# A minibinder against a DsrE family protein

## The target and its site

The target was a DsrE family protein from Sporomusaceae, and the sequence used may represent a single domain of it. The binding site was mostly helical, with a positively charged region beside a largely nonpolar surface. The binder was a minibinder of 94 residues.

Target sequence: MLKAVLHVDEPIKWQLTLANTENLIADVGLENVTLEIIANAAAVKIFGSTESEVASVIEKMKELSNHNVKIIACRNALRANAINEDTLPSYITVVPAGITRIIKKQSEGYSYVKP

Starting binder sequence: LEAQLREQIRKYRNAKSALVDGPETRAELLEILAALQAKERAGTLTGRERRLMAMTRAALRQVPQQERDAQVDLRETTVRVPRLTRLVERARGS

Predicted structure:
């Protein structure tokens, strides 16, 4: 079982992060991976954006969540960027501090990937 | 005026939420640090775990500043929100 946490901290990195996640699943097999994507800092701005380019990224997030990829947003970052967590898609999990979850997952044997 | 009031209400809510989250975050980081320190004392700490311990300590150092910032925001918004509320009501002719 391959366990990885992918850390996205910039909005521009979302497409690469999602592509890397898809490639990892394709290479290893969905039944052989446990994956989390954790967004903090400016990366959470994507959830407050109305731009059309964002829609394709959000759709990919939804597709990945349907394949049991956990997508996590940092509450500290949402607060810092004035994004109401109640408006997030239902498949997004919110945690108090993204960095704490990243640290915890590494302590549980997850590989840390920052695309 | 109304946009200013909405902004201050958001700051108030965010500050209250941060003051709840802070102790929980600190407790979790301290638990992780304690586990890593136990490995260090036992001589079983890996290089990866040493870097994780440093990262954990850095995160812990940031918690007090986040708490102070939230306390400042709470104090300021506690004064500003009622004042802005009255100004908005007066502008509407209430």
């Amino acid at each position: 079982m391959l366990k990885a946490v992918l850390h996205v901290d910039e909005p521009i990195k979302w497409q690469l992060t999602l592509a890397n996640t898809e490639n990892l699943i394709a290479d290893v097999g969905l039944e052989n991976v446990t994956l989390e994507i954790i967004a903090n800092a400016a990366a959470v701005k994507i959830f407050g954006s109305t731009e059309s380019e964002v829609a394709s990224v959000i759709e990919k997030m939804k597709e990945l969540s349907n394949h049991n990829v956990k997508i996590i947003a940092c509450r500290n970052a949402l607060r810092a960027n004035a994004i109401n967590e109640d408006t997030l898609p239902s498949y997004i999990t919110v945690v108090p501090a993204g960095i704490t979850r990243i640290i915890k997952k590494q302590s549980e044997g997850y590989s840390y990937v920052k695309p | 005026l109304e946009a200013q009031l909405r902004e201050q209400i958001r700051k108030y809510r965010n500050a209250k939420s941060a003051l709840v989250d802070g102790p929980e975050t600190r407790a979790e980081l301290l638990e992780i640090l304690a586990a890593l320190q136990a490995k260090e004392r036992a001589g079983t700490l890996t290089g990866r775990e040493r870097r994780l311990m440093a990262m954990t300590r850095a995160a812990l150092r940031q918690v007090p500043q986040q708490e102070r910032d939230a306390q400042v925001d709470l104090r300021e918004t506690t004064v500003r929100v009622p004042r802005l509320t009255r100004l908005v009501e007066r502008a509407r002719g209430s």

On the target, one helical stretch presented Arg75, Asn76 and Arg79, and another presented Ile99, Thr100, Ile103, Lys104, Gln106 and Ser107. The loop residues Pro96, Ala97, Gly109 and Tyr110 bordered them.

In the starting design, helix 1 of the binder placed Asn14, Ser17 and Asp21 against the target's Arg79, and Glu28, Leu29 and Ile32 along Thr100, Ile103 and Lys104. Helix 2 brought Leu52 and Met55 onto Ile103, while its Arg48 hydrogen-bonded to the backbone of the target's Tyr110.

All structures were computed, and every outcome came from comparing predicted interfaces rather than from measurement. In each round, a script applied one or more mutations to the best design so far, and the variant was compared with that design.

## Around target Pro96 and Arg79

Round 1 introduced T25S, and predicted affinity rose. Thr25, in helix 1 of the binder, had only grazed the target's Pro96, Ala97 and Thr100, and serine did the same. Nearby, the binder's Leu29 gained contact with target Ile103. Serine keeps threonine's hydroxyl but lacks its methyl group, so the smaller residue may have let the helix settle more closely. T25S was carried forward.

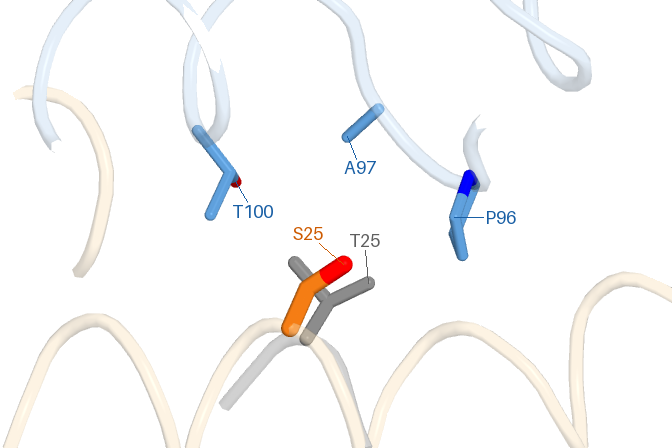
T25S beside target Pro96, Ala97 and Thr100, with the old side chain in gray, the new one in orange and target residues in blue, as in all close-ups. These views use one predicted model apiece and draw its polar contacts as dashes; the description keeps to bonds found in a majority of the models.

Round 2 combined S17N with A59M, and computed binding went down sharply. The binder's Ser17 had hydrogen-bonded to and rested against target Arg79, while Ala59 in helix 2 had lain against target Ile99. The variant could not be placed on the target with confidence. Both replacements were larger and might have crowded these close contacts, but their effects could not be separated.

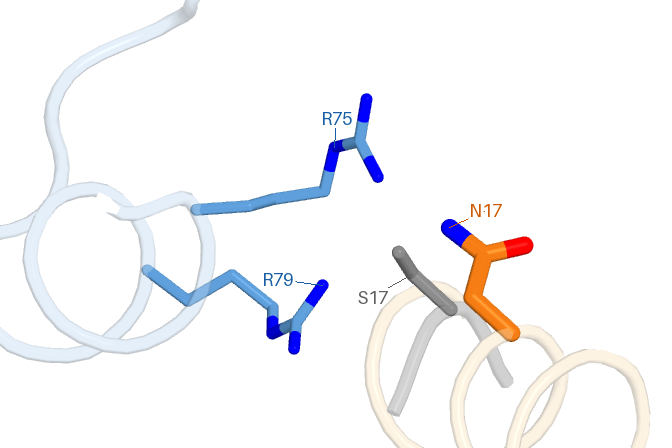
S17N near target Arg75 and Arg79, with the variant laid onto the earlier design's pose.

In round 3, S17A made the modelled interaction weaker. Without a hydroxyl, the binder's residue 17 lost its hold on target Arg79 and merely brushed Arg75. The binder's Asp21 also lost its salt bridge to Arg79. New contacts, from binder Asp73 to Arg79 and from binder Arg10 to target Asn84, did not make up the difference. The serine probably helped to hold the arginine where Asp21 could reach it.

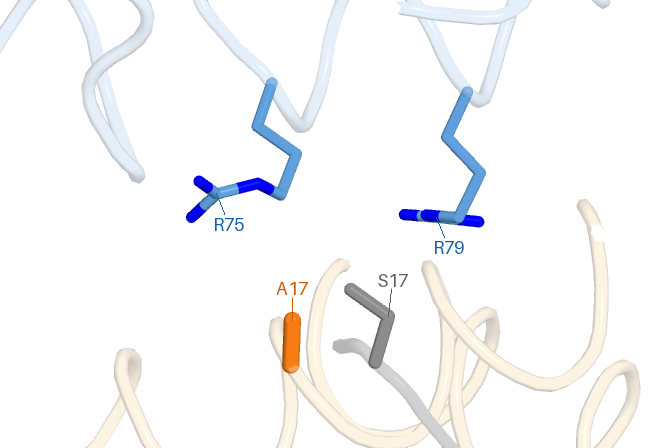
S17A with target Arg75 and Arg79.

Round 4 paired A18M with R48Q, and predicted affinity fell steeply. The binder's Ala18 had been in marginal contact with target Arg79, and Arg48 had been equally marginal at target Tyr110 and Ser111. No reliable binding arrangement emerged for the variant. Methionine added bulk and glutamine removed charge and reach, but the slight earlier contacts did not explain so large a loss.

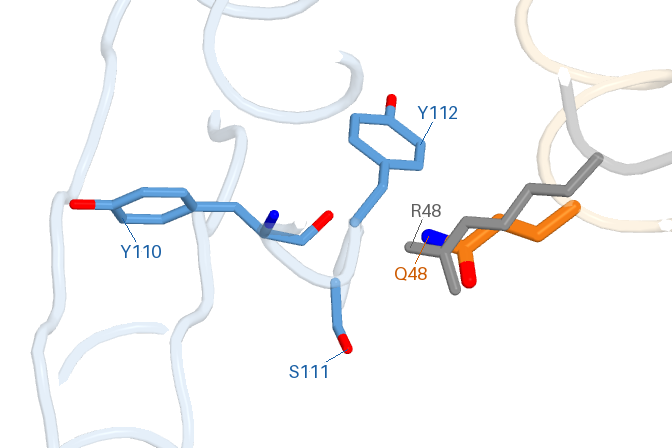
R48Q near target Tyr110, Ser111 and Tyr112.

With N14F and L29F in round 5, the modelled interaction became much weaker. The binder's Asn14 had lain against target Arg79, and Leu29 against Thr100 and Ile103. With phenylalanine at both positions, the binder's placement was uncertain. A rigid ring may have been hard to accommodate at either site, although this round could not show which mattered.

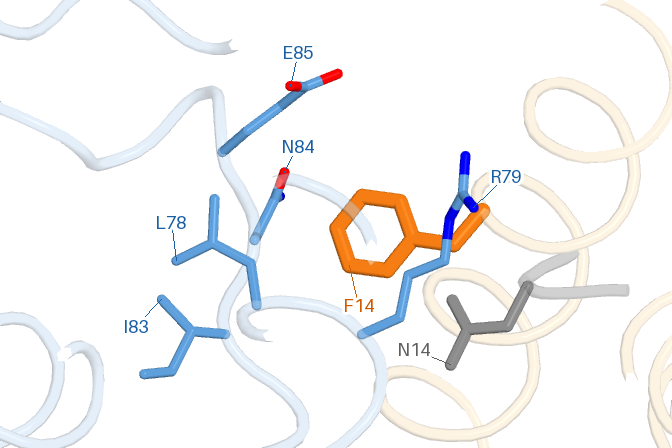
N14F among target Leu78, Arg79, Ile83, Asn84 and Glu85.

## The surface formed by target Ile99 and Ile103

Round 6 tested I32W with T56M, and computed binding dropped a long way. Ile32 in the binder's helix 1 had fitted against target Ile103 and Lys104, while Thr56 in helix 2 had just reached Ile103. The prediction gave no dependable complex. Enlarging side chains on both helices may have overfilled the space around Ile103, though neither mutation could be blamed individually.

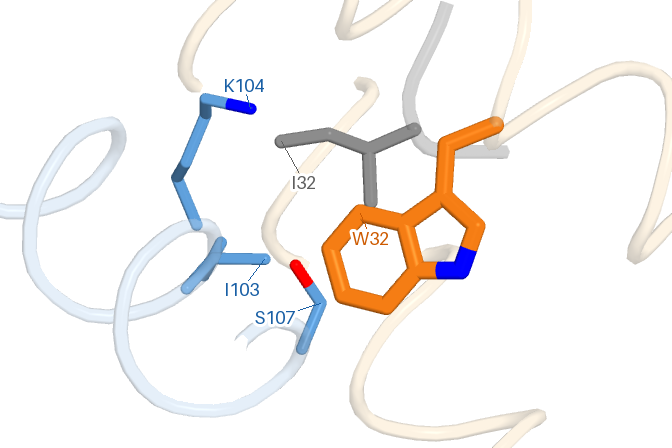
I32W facing target Ile103, Lys104 and Ser107.

T56I and A59G followed in round 7, with a large fall in predicted affinity. The binder's Thr56 had made little contact with target Ile103, and Ala59 had supplied a methyl group to target Ile99. Again the variant had no trustworthy placement. Glycine removes that methyl and tends to destabilize helices, while isoleucine replaces a hydroxyl with extra hydrocarbon, so either change could have contributed.

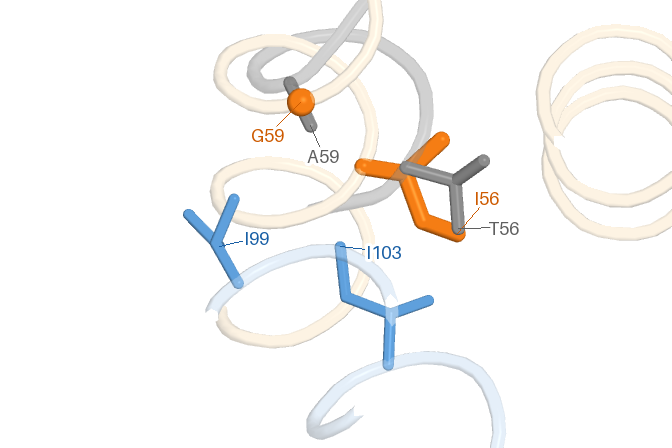
T56I and A59G opposite target Ile99 and Ile103.

Round 8 made the single mutation I32M, and the modelled interaction weakened greatly. The binder's isoleucine had contacted target Ile103 and Lys104, whereas the methionine variant could not be confidently positioned at all. Both residues are hydrophobic and similar in volume, but methionine is longer, unbranched and more flexible. Together with the tryptophan variant, this suggested that the compact, branched shape of isoleucine mattered here.

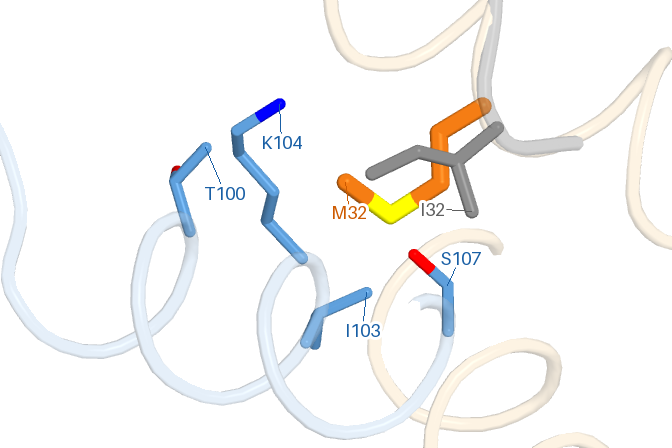
I32M near target Thr100, Ile103, Lys104 and Ser107, with the variant laid onto the earlier design's pose.

## Opposite target Arg79 and Ile99

In round 9, N14D was introduced and computed binding went up. The binder's residue 14 lay against target Arg79 both before and after, and no new salt bridge appeared, so the contacts alone did not account for the gain. Aspartate is nearly the same shape as asparagine, and its negative charge plausibly suited this arginine-rich region. N14D joined T25S in the best design so far.

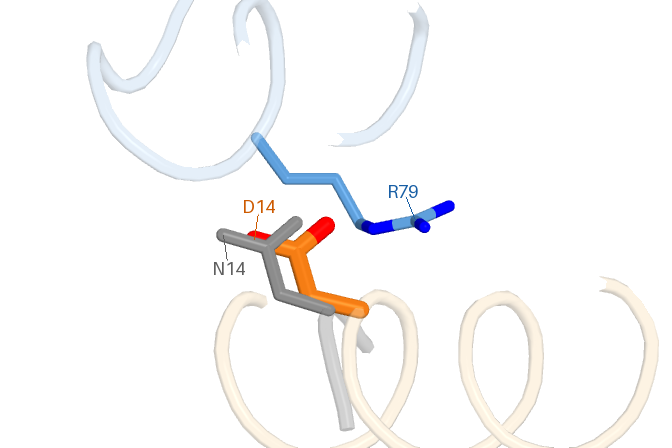
N14D beside target Arg79.

Round 10 tried A59W, and predicted affinity fell markedly. The binder's alanine had touched only target Ile99. Tryptophan kept that contact, reached Ile103 and hydrogen-bonded to Thr100, so the added contacts did not explain the result. The large ring may have disturbed the fit of the surrounding helices. That reading was compatible with the earlier methionine variant, while the glycine variant gave no support for going smaller than alanine.

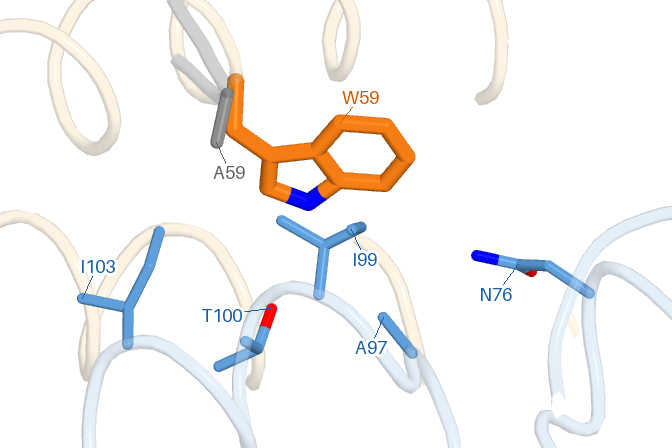
A59W among target Asn76, Ala97, Ile99, Thr100 and Ile103.

S17D, in round 11, left the modelled interaction far weaker. The hydrogen bond from binder Ser17 to target Arg79 disappeared, and the aspartate made only glancing contact despite its complementary charge. A salt bridge gained between binder Glu28 and target Lys104 did not compensate. The charge that suited position 14 therefore did not transfer one helical turn along. Across the asparagine, alanine and aspartate variants, the simplest inference was that position 17 needed a short side chain with a well-placed hydroxyl.

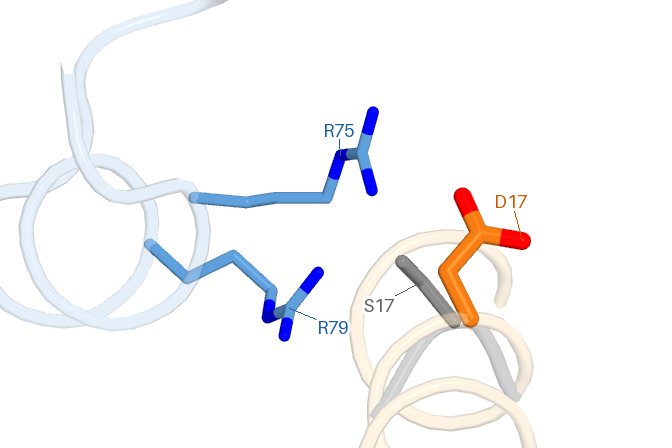
S17D with target Arg75 and Arg79.

## The acidic stretch of helix 1 and positions off the interface

Round 12 replaced two prolines through P23A and P64A, and predicted affinity rose. Neither the binder's position 23 in helix 1 nor position 64 in helix 2 made a persistent target contact, before or after. Proline lacks the backbone amide hydrogen used in helical bonding, whereas alanine favors helices, so the benefit may have come through the binder's own structure. Neither mutation was tested alone, and both were carried forward.

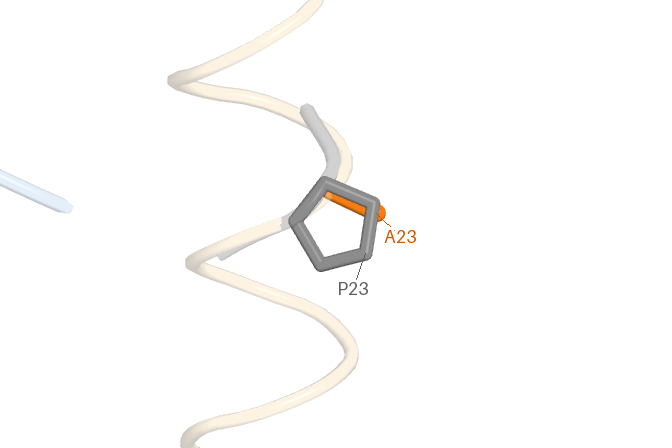
P23A, with no target residue close enough to be drawn.

Round 13 applied D21S and E28Q, and computed binding went down. The binder's Asp21 had formed salt bridges with target Arg75 and Arg79, but serine retained only the contact with Pro96. Likewise, binder Glu28 had paired with target Lys104, while glutamine kept only the contact with Thr100. Binder Ser25 gained a hydrogen bond to Thr100, which did not offset the change. The lost charge pairing was the likely cause, although the share of each mutation was unresolved.

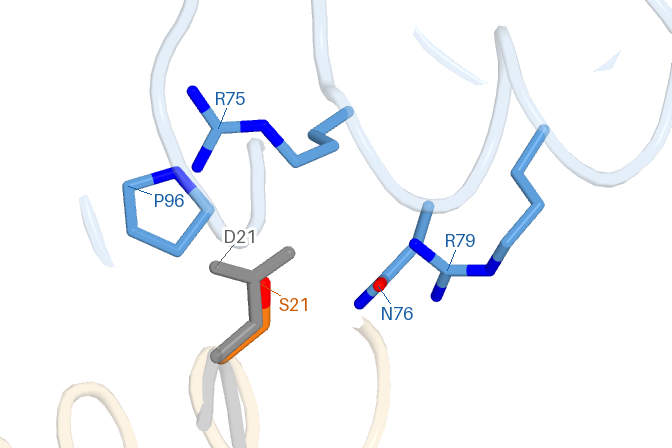
D21S near target Arg75, Asn76, Arg79 and Pro96.

In round 14, A23P and A27P produced a steep fall in predicted affinity. Neither binder position held a steady contact with the target in either form, yet the neighboring Glu28 lost its contact with target Thr100. Restoring one proline and adding another a turn later probably distorted this part of helix 1. This agreed with round 12, without isolating the role of position 23.

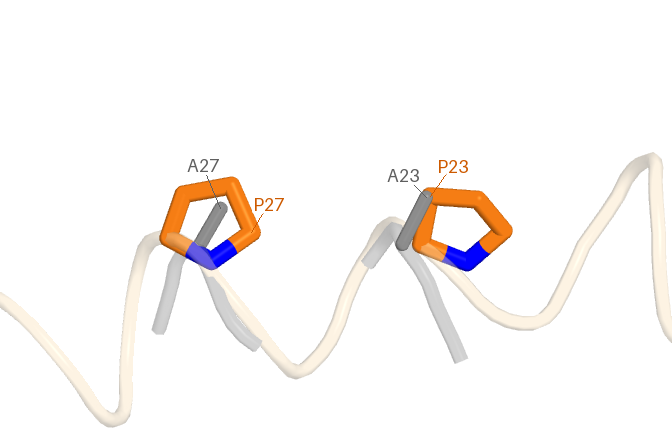
A23P and A27P, with no target residue near enough to be drawn.

## The leucines facing target Ile103

Round 15 introduced L29Y, and the modelled interaction got much weaker. The binder's Leu29 had spanned target Thr100 and Ile103. Tyrosine stayed against Thr100 and hydrogen-bonded to it, but lost Ile103, and binder Ser25 also came away from Thr100. The new polar bond was apparently a poor exchange for close hydrophobic packing. The phenylalanine variant of round 5 was also consistent with a ring fitting badly here.

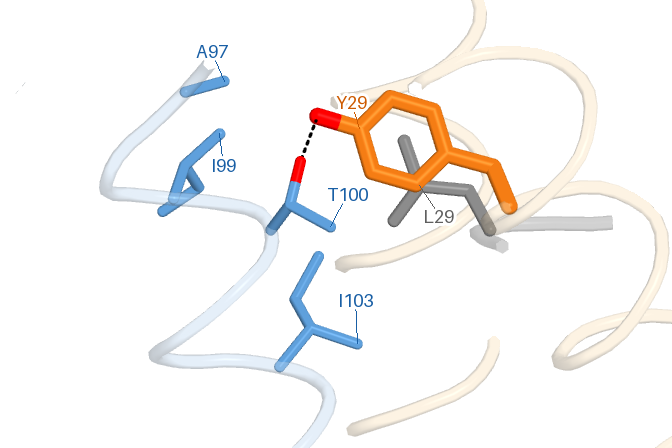
L29Y among target Ala97, Ile99, Thr100 and Ile103.

With L52Y in round 16, computed binding went down substantially. Leu52 in the binder's helix 2 had lain against target Ile103, Gln106 and Ser107, and tyrosine kept only Gln106 and Ser107. On helix 1, Leu29 lost Ile103 and Ser25 lost Thr100. The longer, flatter side chain seemed to have shifted the binder, loosening contacts well beyond the mutated position.

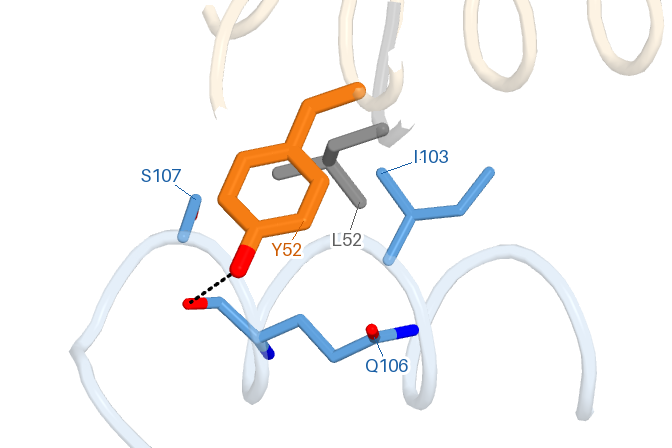
L52Y against target Ile103, Gln106 and Ser107.

## The whole interface

The best design overall came from round 12 and carried N14D, P23A, T25S and P64A. Its predicted affinity was far higher than that of the starting design, and its interface was modelled with confidence.

Final binder sequence: LEAQLREQIRKYRDAKSALVDGAESRAELLEILAALQAKERAGTLTGRERRLMAMTRAALRQVAQQERDAQVDLRETTVRVPRLTRLVERARGS

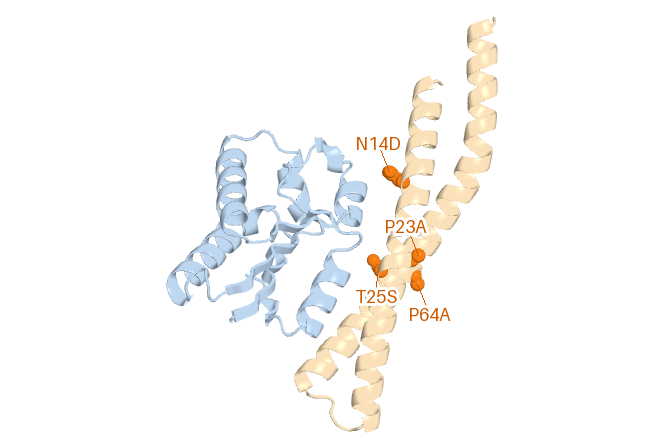
The whole final complex, with the target in pale blue, the binder in pale orange and side chains that differ from the start as orange spheres.

Against the target's basic residues, the predictions favored acidic side chains at particular positions: binder Asp14 beside Arg79, Asp21 paired with Arg75 and Arg79, and Glu28 paired with Lys104. Position 17 was best served by serine, whose hydroxyl bonded to Arg79. Serine was also preferred to threonine at position 25, next to target Thr100.

Around target Ile103, the predictions favored branched aliphatic side chains at binder Leu29, Ile32 and Leu52, and a small alanine at position 59 against target Ile99. Binder Met55 on Ile103, Glu24 on Pro96, and Arg48 bonded to the backbone of Gln106 and Tyr110 completed the interface, though none was varied alone.

The predictions disfavored aromatic rings on the nonpolar surface, even when they added a hydrogen bond, as well as methionine at position 32 and replacement of Ser17. They also argued against removing the charges of Asp21 and Glu28 together, and against prolines within the helices that held these side chains in place.